# Fitting a nanobody to an acidic face of a bacterial sulfurtransferase

How do you grip a surface crowded with negative charge? This site on a bacterial sulfurtransferase is largely helical and rich in glutamate, with aromatic side chains among the acids. Covering a carboxylate means stripping away water, and a binder has to offer something in return.

Here is the target: MLDLSILETLDFDDDGFMTDADAWTPEIGSAIAHVLEIELTDRHWEVIEFSREEYSENGDAPTLRRITKRLNLPTKELYGLFPGGPAKIAAKIAGLPKPTGCI

And here is our starting nanobody: EVQLVESGGGVVQPGRSLRLSCAASGFKLSFFTMHWVRQAPGKGLEWIGNIRLGGHTDYNPSLKSLVTISRDDSTNTLYLQMNSLRAEDTAIYYCARYNFSGGVFEYWGKGTLVTVSS

Predicted starting complex, target first:
Amino acid sequence: MLDLSILETLDFDDDGFMTDADAWTPEIGSAIAHVLEIELTDRHWEVIEFSREEYSENGDAPTLRRITKRLNLPTKELYGLFPGGPAKIAAKIAGLPKPTGCI
Amino acid sequence: EVQLVESGGGVVQPGRSLRLSCAASGFKLSFFTMHWVRQAPGKGLEWIGNIRLGGHTDYNPSLKSLVTISRDDSTNTLYLQMNSLRAEDTAIYYCARYNFSGGVFEYWGKGTLVTVSS
Repeated sequence: MLDLSILETLDFDDDGFMTDADAWTPEIGSAIAHVLEIELTDRHWEVIEFSREEYSENGDAPTLRRITKRLNLPTKELYGLFPGGPAKIAAKIAGLPKPTGCI
Repeated sequence: EVQLVESGGGVVQPGRSLRLSCAASGFKLSFFTMHWVRQAPGKGLEWIGNIRLGGHTDYNPSLKSLVTISRDDSTNTLYLQMNSLRAEDTAIYYCARYNFSGGVFEYWGKGTLVTVSS
């Protein structure tokens, strides 16, 4: 059962990004996606996992181009998964701070 | 430190079932895509299957009816259930953590030997 109340104790910036990536869990990711009206599939979870790995290794969420290249995921499919700004939306669901390239 | 330790291997008769365990430390299994891979004597690596962050599993089509991968997040342990074991299932079984950024299996256990013998 999805519990959206777990989001109430988390710290989000003014643009809707979590400020502490270490507070994230997959359940929190599911709750954020539900608020954004996105049903998470296996492909969504792959992008989310990749985004968190990139943040852990490089200090920033990946760009759209890096997601498409590394996951061999066509740009059109990525927009289908995360409408309205895939790199931004994926970073939000992945519980990452606002990406440096996201204005 | 990331560590993966497989256990549960041994000698087992054909037709029997066996459950292998992979104890993980230094990270939470539920945050990564985890895989089981095996290597029969004198053979290359054979992919068995995986379990993703959302809990969904995918299997080698040739093994799909014989194996099940599961995860217990409270004990941080990955499992491989194998049924109807055959002599050709004799192998060293490994659990491994995949890294999407590098496109590689970044961490492996030392393996646990399963010998299927009458």

All structures and binding outcomes here are computational estimates, and none has been measured. Numbering runs sequentially along each chain, without an antibody scheme.

At the outset, the nanobody's CDR1 loop rests F31 against the target's W24, T25 and P26, while T33 hydrogen-bonds to target E49. In CDR2, R52 forms salt bridges with target D42 and E46. In CDR3, F100 lies against target E46, E49, F50, E53 and L71. We compare each variant with the parent, the best design so far.

## D to Y at position 58

We begin in CDR2 with D to Y at position 58, which the model finds less likely to bind. The aspartate has no steady target contact, and the variant cannot be placed reliably, so the contacts offer no explanation. We keep the parent.

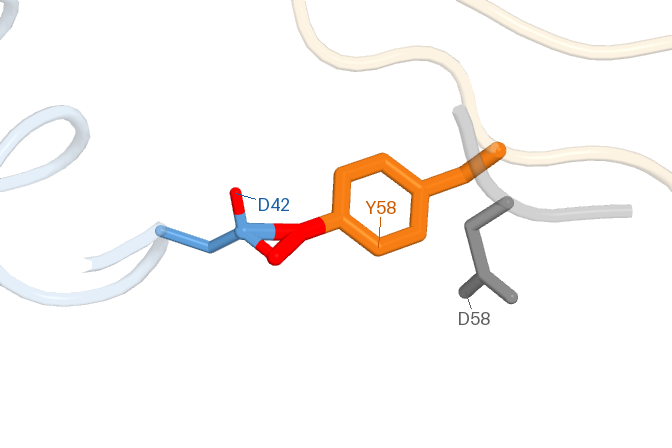
D to Y at position 58 near target D42, with the old side chain gray, the new one orange and the target residue blue. Only one of the repeated predictions is pictured each time, with dashes for its possible hydrogen bonds; the text follows the consensus of the predictions, so the two can differ.

## L to N at 53, G to L at 54, H to K at 56

Now take L to N at position 53, G to L at 54 and H to K at 56. By the model, binding becomes less likely. In the parent's CDR2, L53 leans on target W45 and E49, G54 grazes W45, and H56 hydrogen-bonds to D42. Losing leucine's nonpolar contact may hurt, but the variant's placement is uncertain and the changes are inseparable. The parent stays.

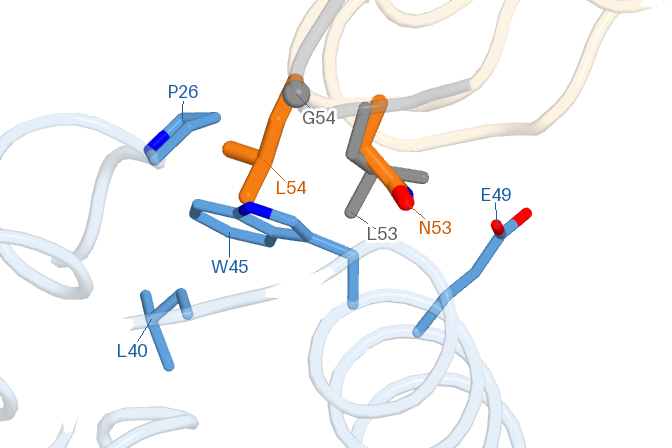
L to N at 53 and G to L at 54, overlaid on the parent's pose, with target P26, L40, W45 and E49.

## T to N at 33, G to M at 54, G to W at 102

This variant combines T to N at position 33, G to M at 54 and G to W at 102, and is predicted less likely to bind. T33 hydrogen-bonds to target E49 through backbone and side chain, while the glycines brush target W45 and R70, respectively. Added bulk might crowd the interface, though no dependable structure emerges to check. None is kept.

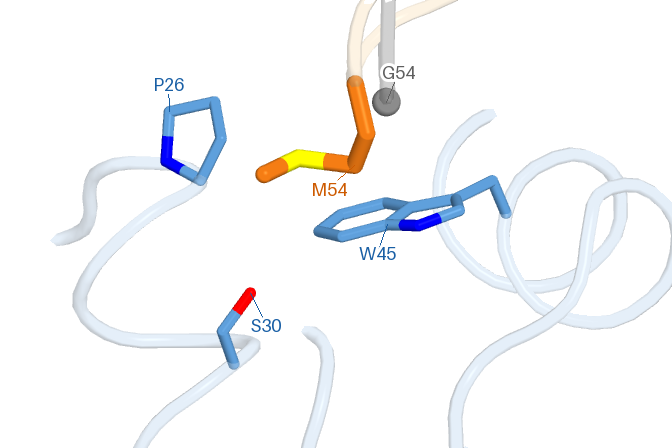
G to M at 54, overlaid on the parent's pose, with target P26, S30 and W45.

## T to Y at 33, F to R at 100

With T to Y at position 33 and F to R at 100, the model rates binding less likely. Arginine could in principle pair with nearby glutamates, but it replaces a ring with broad contacts, and the threonine hydroxyl that bonds to target E49 goes too. Either loss could matter; the new geometry is unresolved. We retain the parent.

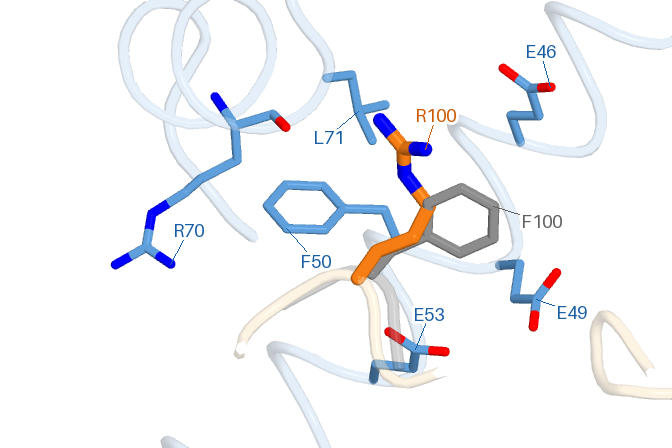
F to R at 100, overlaid on the parent's pose, among target E46, E49, F50, E53, R70 and L71.

## F to H at position 32

Next, F to H at position 32 makes binding more likely, by the model. This CDR1 phenylalanine skims target E49 and E53; histidine skims only E49. A smaller, polar ring may suit acidic neighbors, although such faint contacts explain little. This becomes the parent.

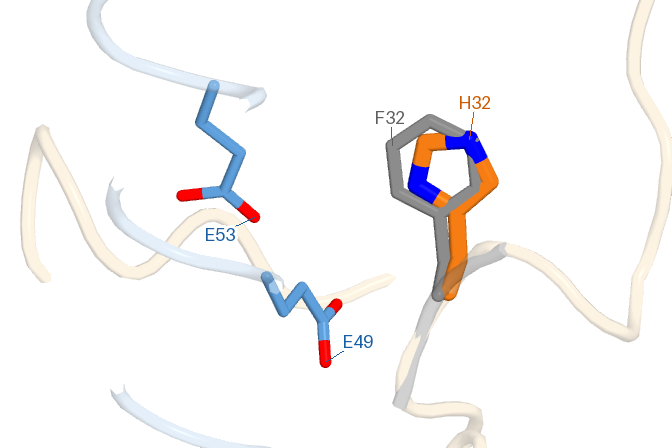
F to H at 32, beside target E49 and E53.

## G to S at 54, N to S at 99

Pair G to S at position 54 with N to S at 99, and the model finds binding more likely. S54 settles against target W45, which glycine only grazed. In CDR3, N99 by now just brushes target E53 and E57, and S99 brushes only E53. Binder L53 also gains target P26, while F100 loses its packing against E53. A snugger CDR2 may be responsible, but neither change is isolated. Both carry forward.

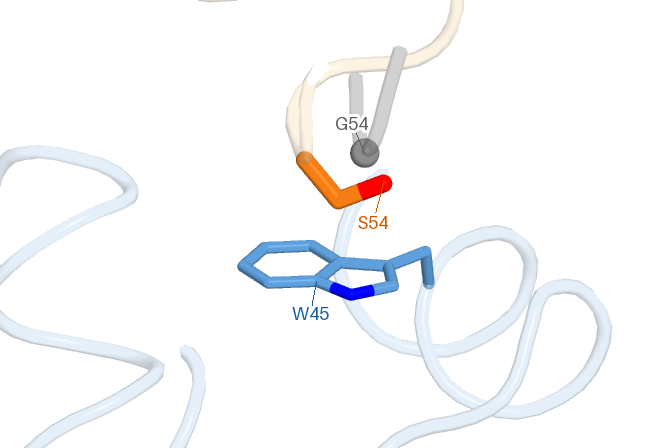
G to S at 54, beside target W45.

## S to G at position 99

Going from S to G at position 99 leaves the nanobody far less likely to bind, by the model. Serine hardly reaches target E53, and the variant has no trustworthy placement. Perhaps glycine loosens the loop that presents binder F100. Serine stays.

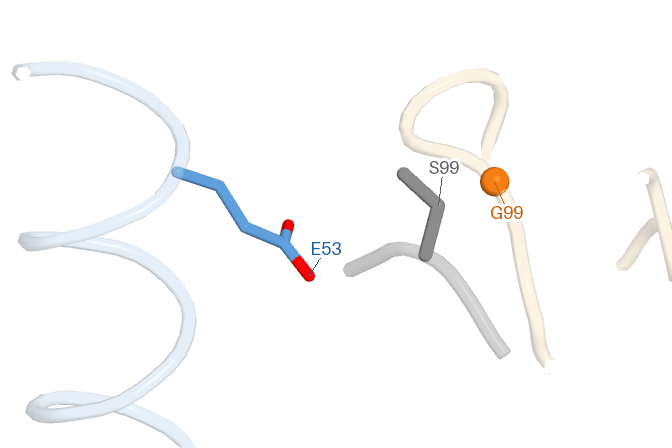
S to G at 99, overlaid on the parent's pose, near target E53.

## Y to L at position 98

What about Y to L at position 98? Binding is predicted to be far less likely. Tyrosine makes only glancing contact with target E49 and E53, which cannot explain so large a drop, and the variant's position is uncertain. The ring may support CDR3's shape. We keep it.

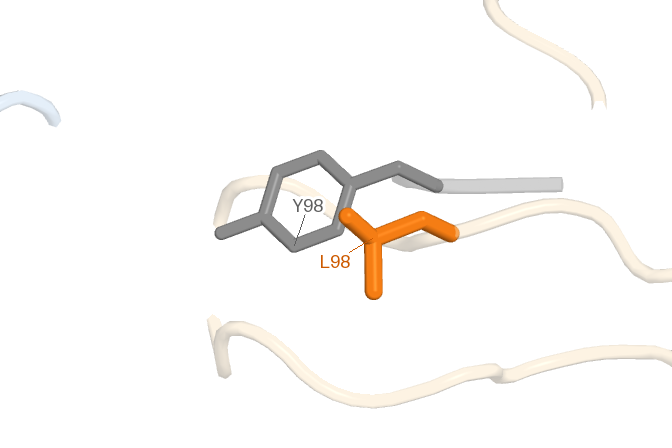
Y to L at 98, with no target residue close enough to draw.

## F to M at position 100

Changing F to M at position 100 lowers the modelled likelihood of binding. Methionine preserves contact with target E46, E49 and F50, and the backbone hydrogen bond to E53, but loses L71. A broad, rigid ring probably fills this space better than a flexible chain. Phenylalanine remains.

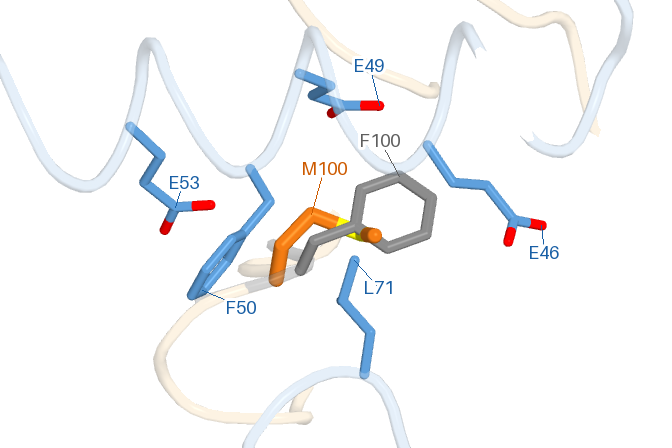
F to M at 100, among target E46, E49, F50, E53 and L71.

## R to G at 52, D to Y at 58, F to Y at 100

Together, R to G at position 52, D to Y at 58 and F to Y at 100 make binding far less likely, by the model. Glycine cannot replace arginine's salt bridges to target D42 and E46, a plausible cost. But the well-packed ring at 100 also gains a hydroxyl, and tyrosine at 58 has already fared poorly alone. No reliable complex emerges, and we cannot divide the blame. The parent stands.

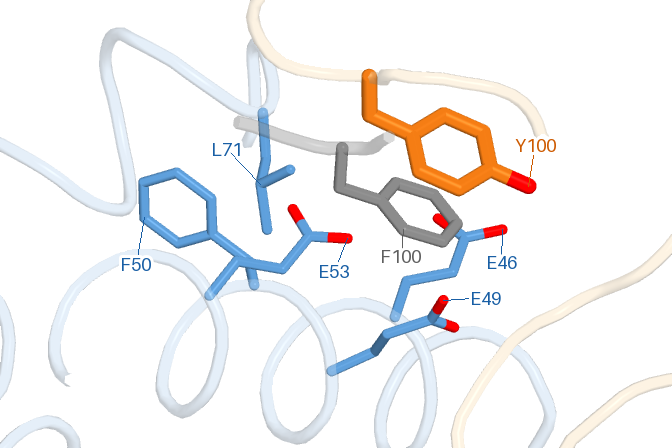
F to Y at 100, overlaid on the parent's pose, among target E46, E49, F50, E53 and L71.

## S to G at position 30

Back in CDR1, S to G at position 30 is predicted more likely to bind. Both residues only graze target P26, and binder S101 loses contact with target F50, so the contacts do not explain the gain. Glycine might let the loop relax. We adopt it.

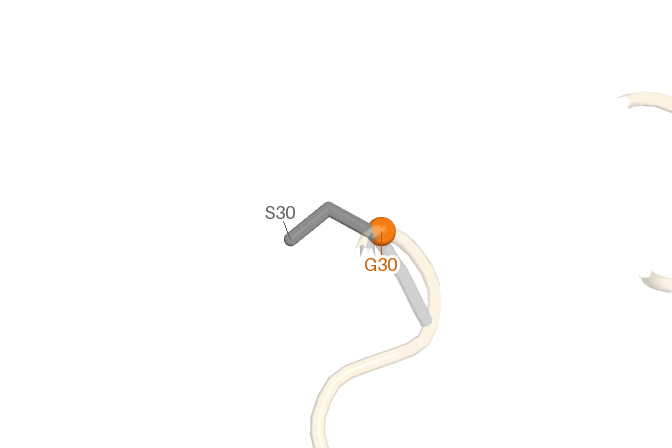
S to G at binder position 30, with no target residue within drawing range.

## D to Y at position 58, in the current parent

In this parent, D to Y at position 58 makes binding far less likely, by the model. Aspartate now sits near target D42, like charge beside like charge. Tyrosine instead rests against D42 and hydrogen-bonds to it, which sounds attractive. But look at the neighbor: binder R52 loses both its packing and its salt bridge with D42. The new contact seems to displace a more valuable one. We keep aspartate.

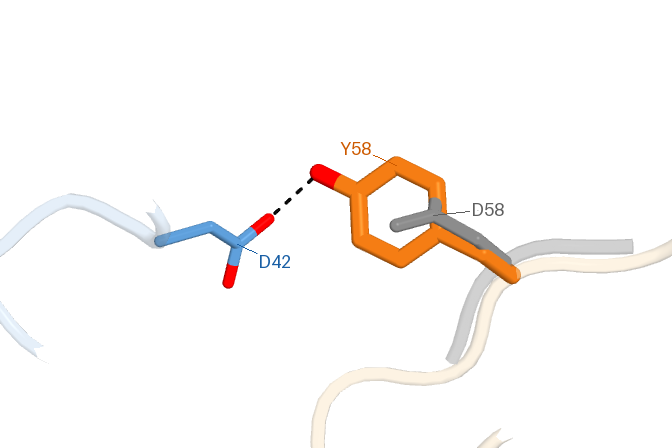
D to Y at 58, beside target D42.

## F to H at 31, H to S at 56, G to R at 102

Now combine F to H at position 31, H to S at 56 and G to R at 102. The model judges this variant more likely to bind. H31 holds target W24 and P26 but releases T25. S56 keeps a hydrogen bond to target D42 without histidine's packing. R102 forms a salt bridge with target E57, where glycine had no steady partner. Elsewhere, binder L53 gains target W24, and R52 loses its bridge to E46. The added positive charge plausibly suits this acidic face, but it is not tested alone. All three carry forward.

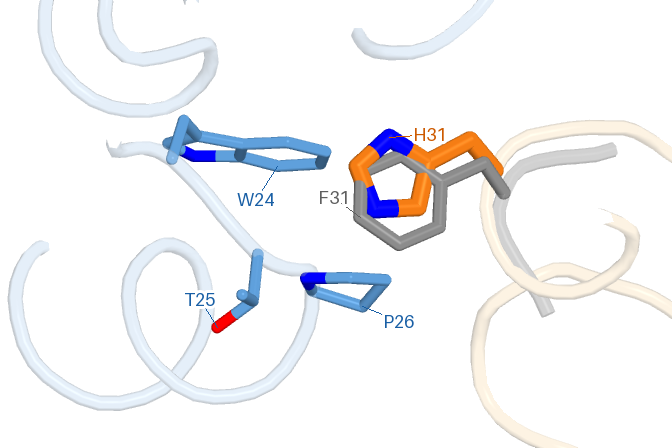
F to H at 31, beside target W24, T25 and P26.

## H to F at position 31

Reversing one change, H to F at position 31, leaves predicted binding about as likely. Phenylalanine regains target T25, while binder S101 trades its side-chain hydrogen bond to target E53 for packing. Either ring seems adequate, suggesting that the previous gain comes from position 56, 102 or both. Histidine stays.

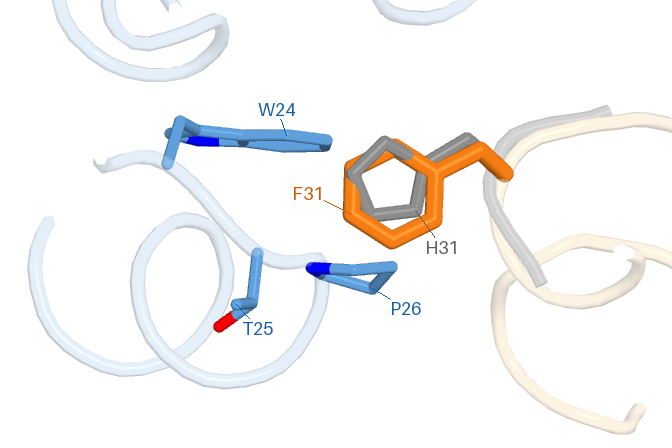
H to F at 31, beside target W24, T25 and P26.

## S to G at position 101

With S to G at position 101, the nanobody is less likely to bind, by the model. Backbone hydrogen bonds to target E53 and R70 survive, but the hydroxyl's bonds to E53 and E54 vanish. Binder E106 also ends up near the like-charged E53. Both effects may contribute, and we retain serine.

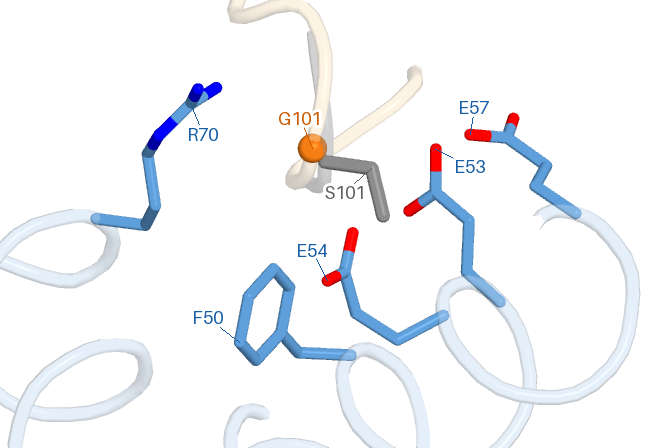
S to G at 101, among target F50, E53, E54, E57 and R70.

## S to M at position 54

The model finds S to M at position 54 less likely to bind. Methionine keeps target W45 and adds P26, but binder L53 loses target W24. The longer chain may gain its contact at its neighbor's expense. The parent stays.

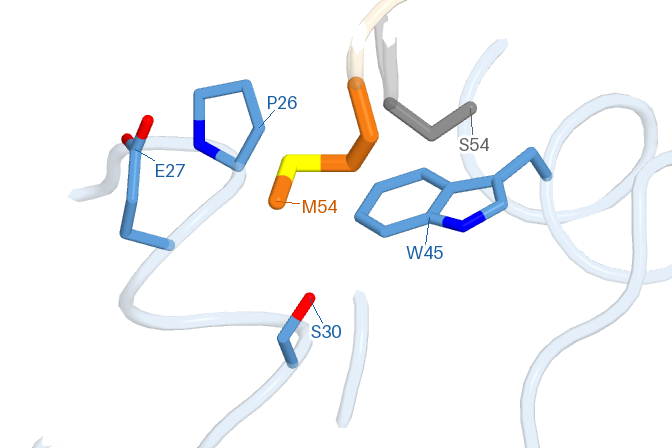
S to M at 54, with target P26, E27, S30 and W45.

## What this target asks of a binder

Here is the best design overall: EVQLVESGGGVVQPGRSLRLSCAASGFKLGHHTMHWVRQAPGKGLEWIGNIRLSGSTDYNPSLKSLVTISRDDSTNTLYLQMNSLRAEDTAIYYCARYSFSRGVFEYWGKGTLVTVSS

It carries G30, H31, H32, S54, S56, S99 and R102. By the model, it is far more likely to bind than the start, with moderate confidence in the interface.

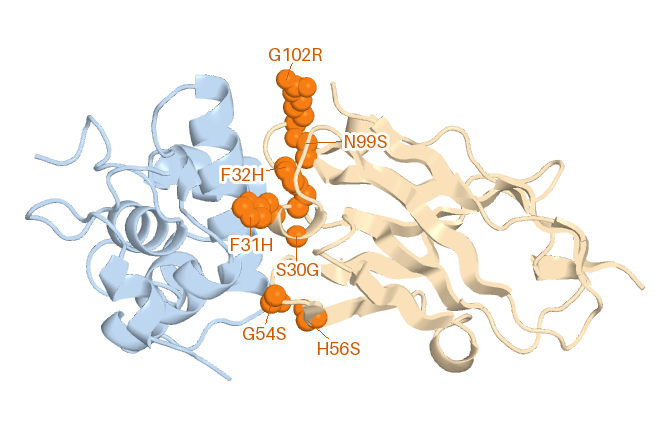
The final complex, with the target pale blue, the binder pale orange and side chains that differ from the start as orange spheres.

So what do the predictions favor? For the nonpolar patches, they favor a ring at binder position 31 against target W24 and P26, leucine at 53 reaching those residues and W45, and phenylalanine at 100 against F50 and L71.

For the acids, they favor well-placed hydroxyls and positive charges. Binder T33 meets target E49, S56 and R52 meet D42, S101 meets E53 and E54, and R102 meets E57. Of these polar residues, only S101 is tested alone.

Around those contacts, they favor glycine at 30, histidine at 32, a small serine at 54, tyrosine at 98 and serine at 99. They disfavor methionine at 54 or 100, leucine at 98, glycine at 99 or 101, and tyrosine at 58, where a new contact can cost a neighbor its salt bridge.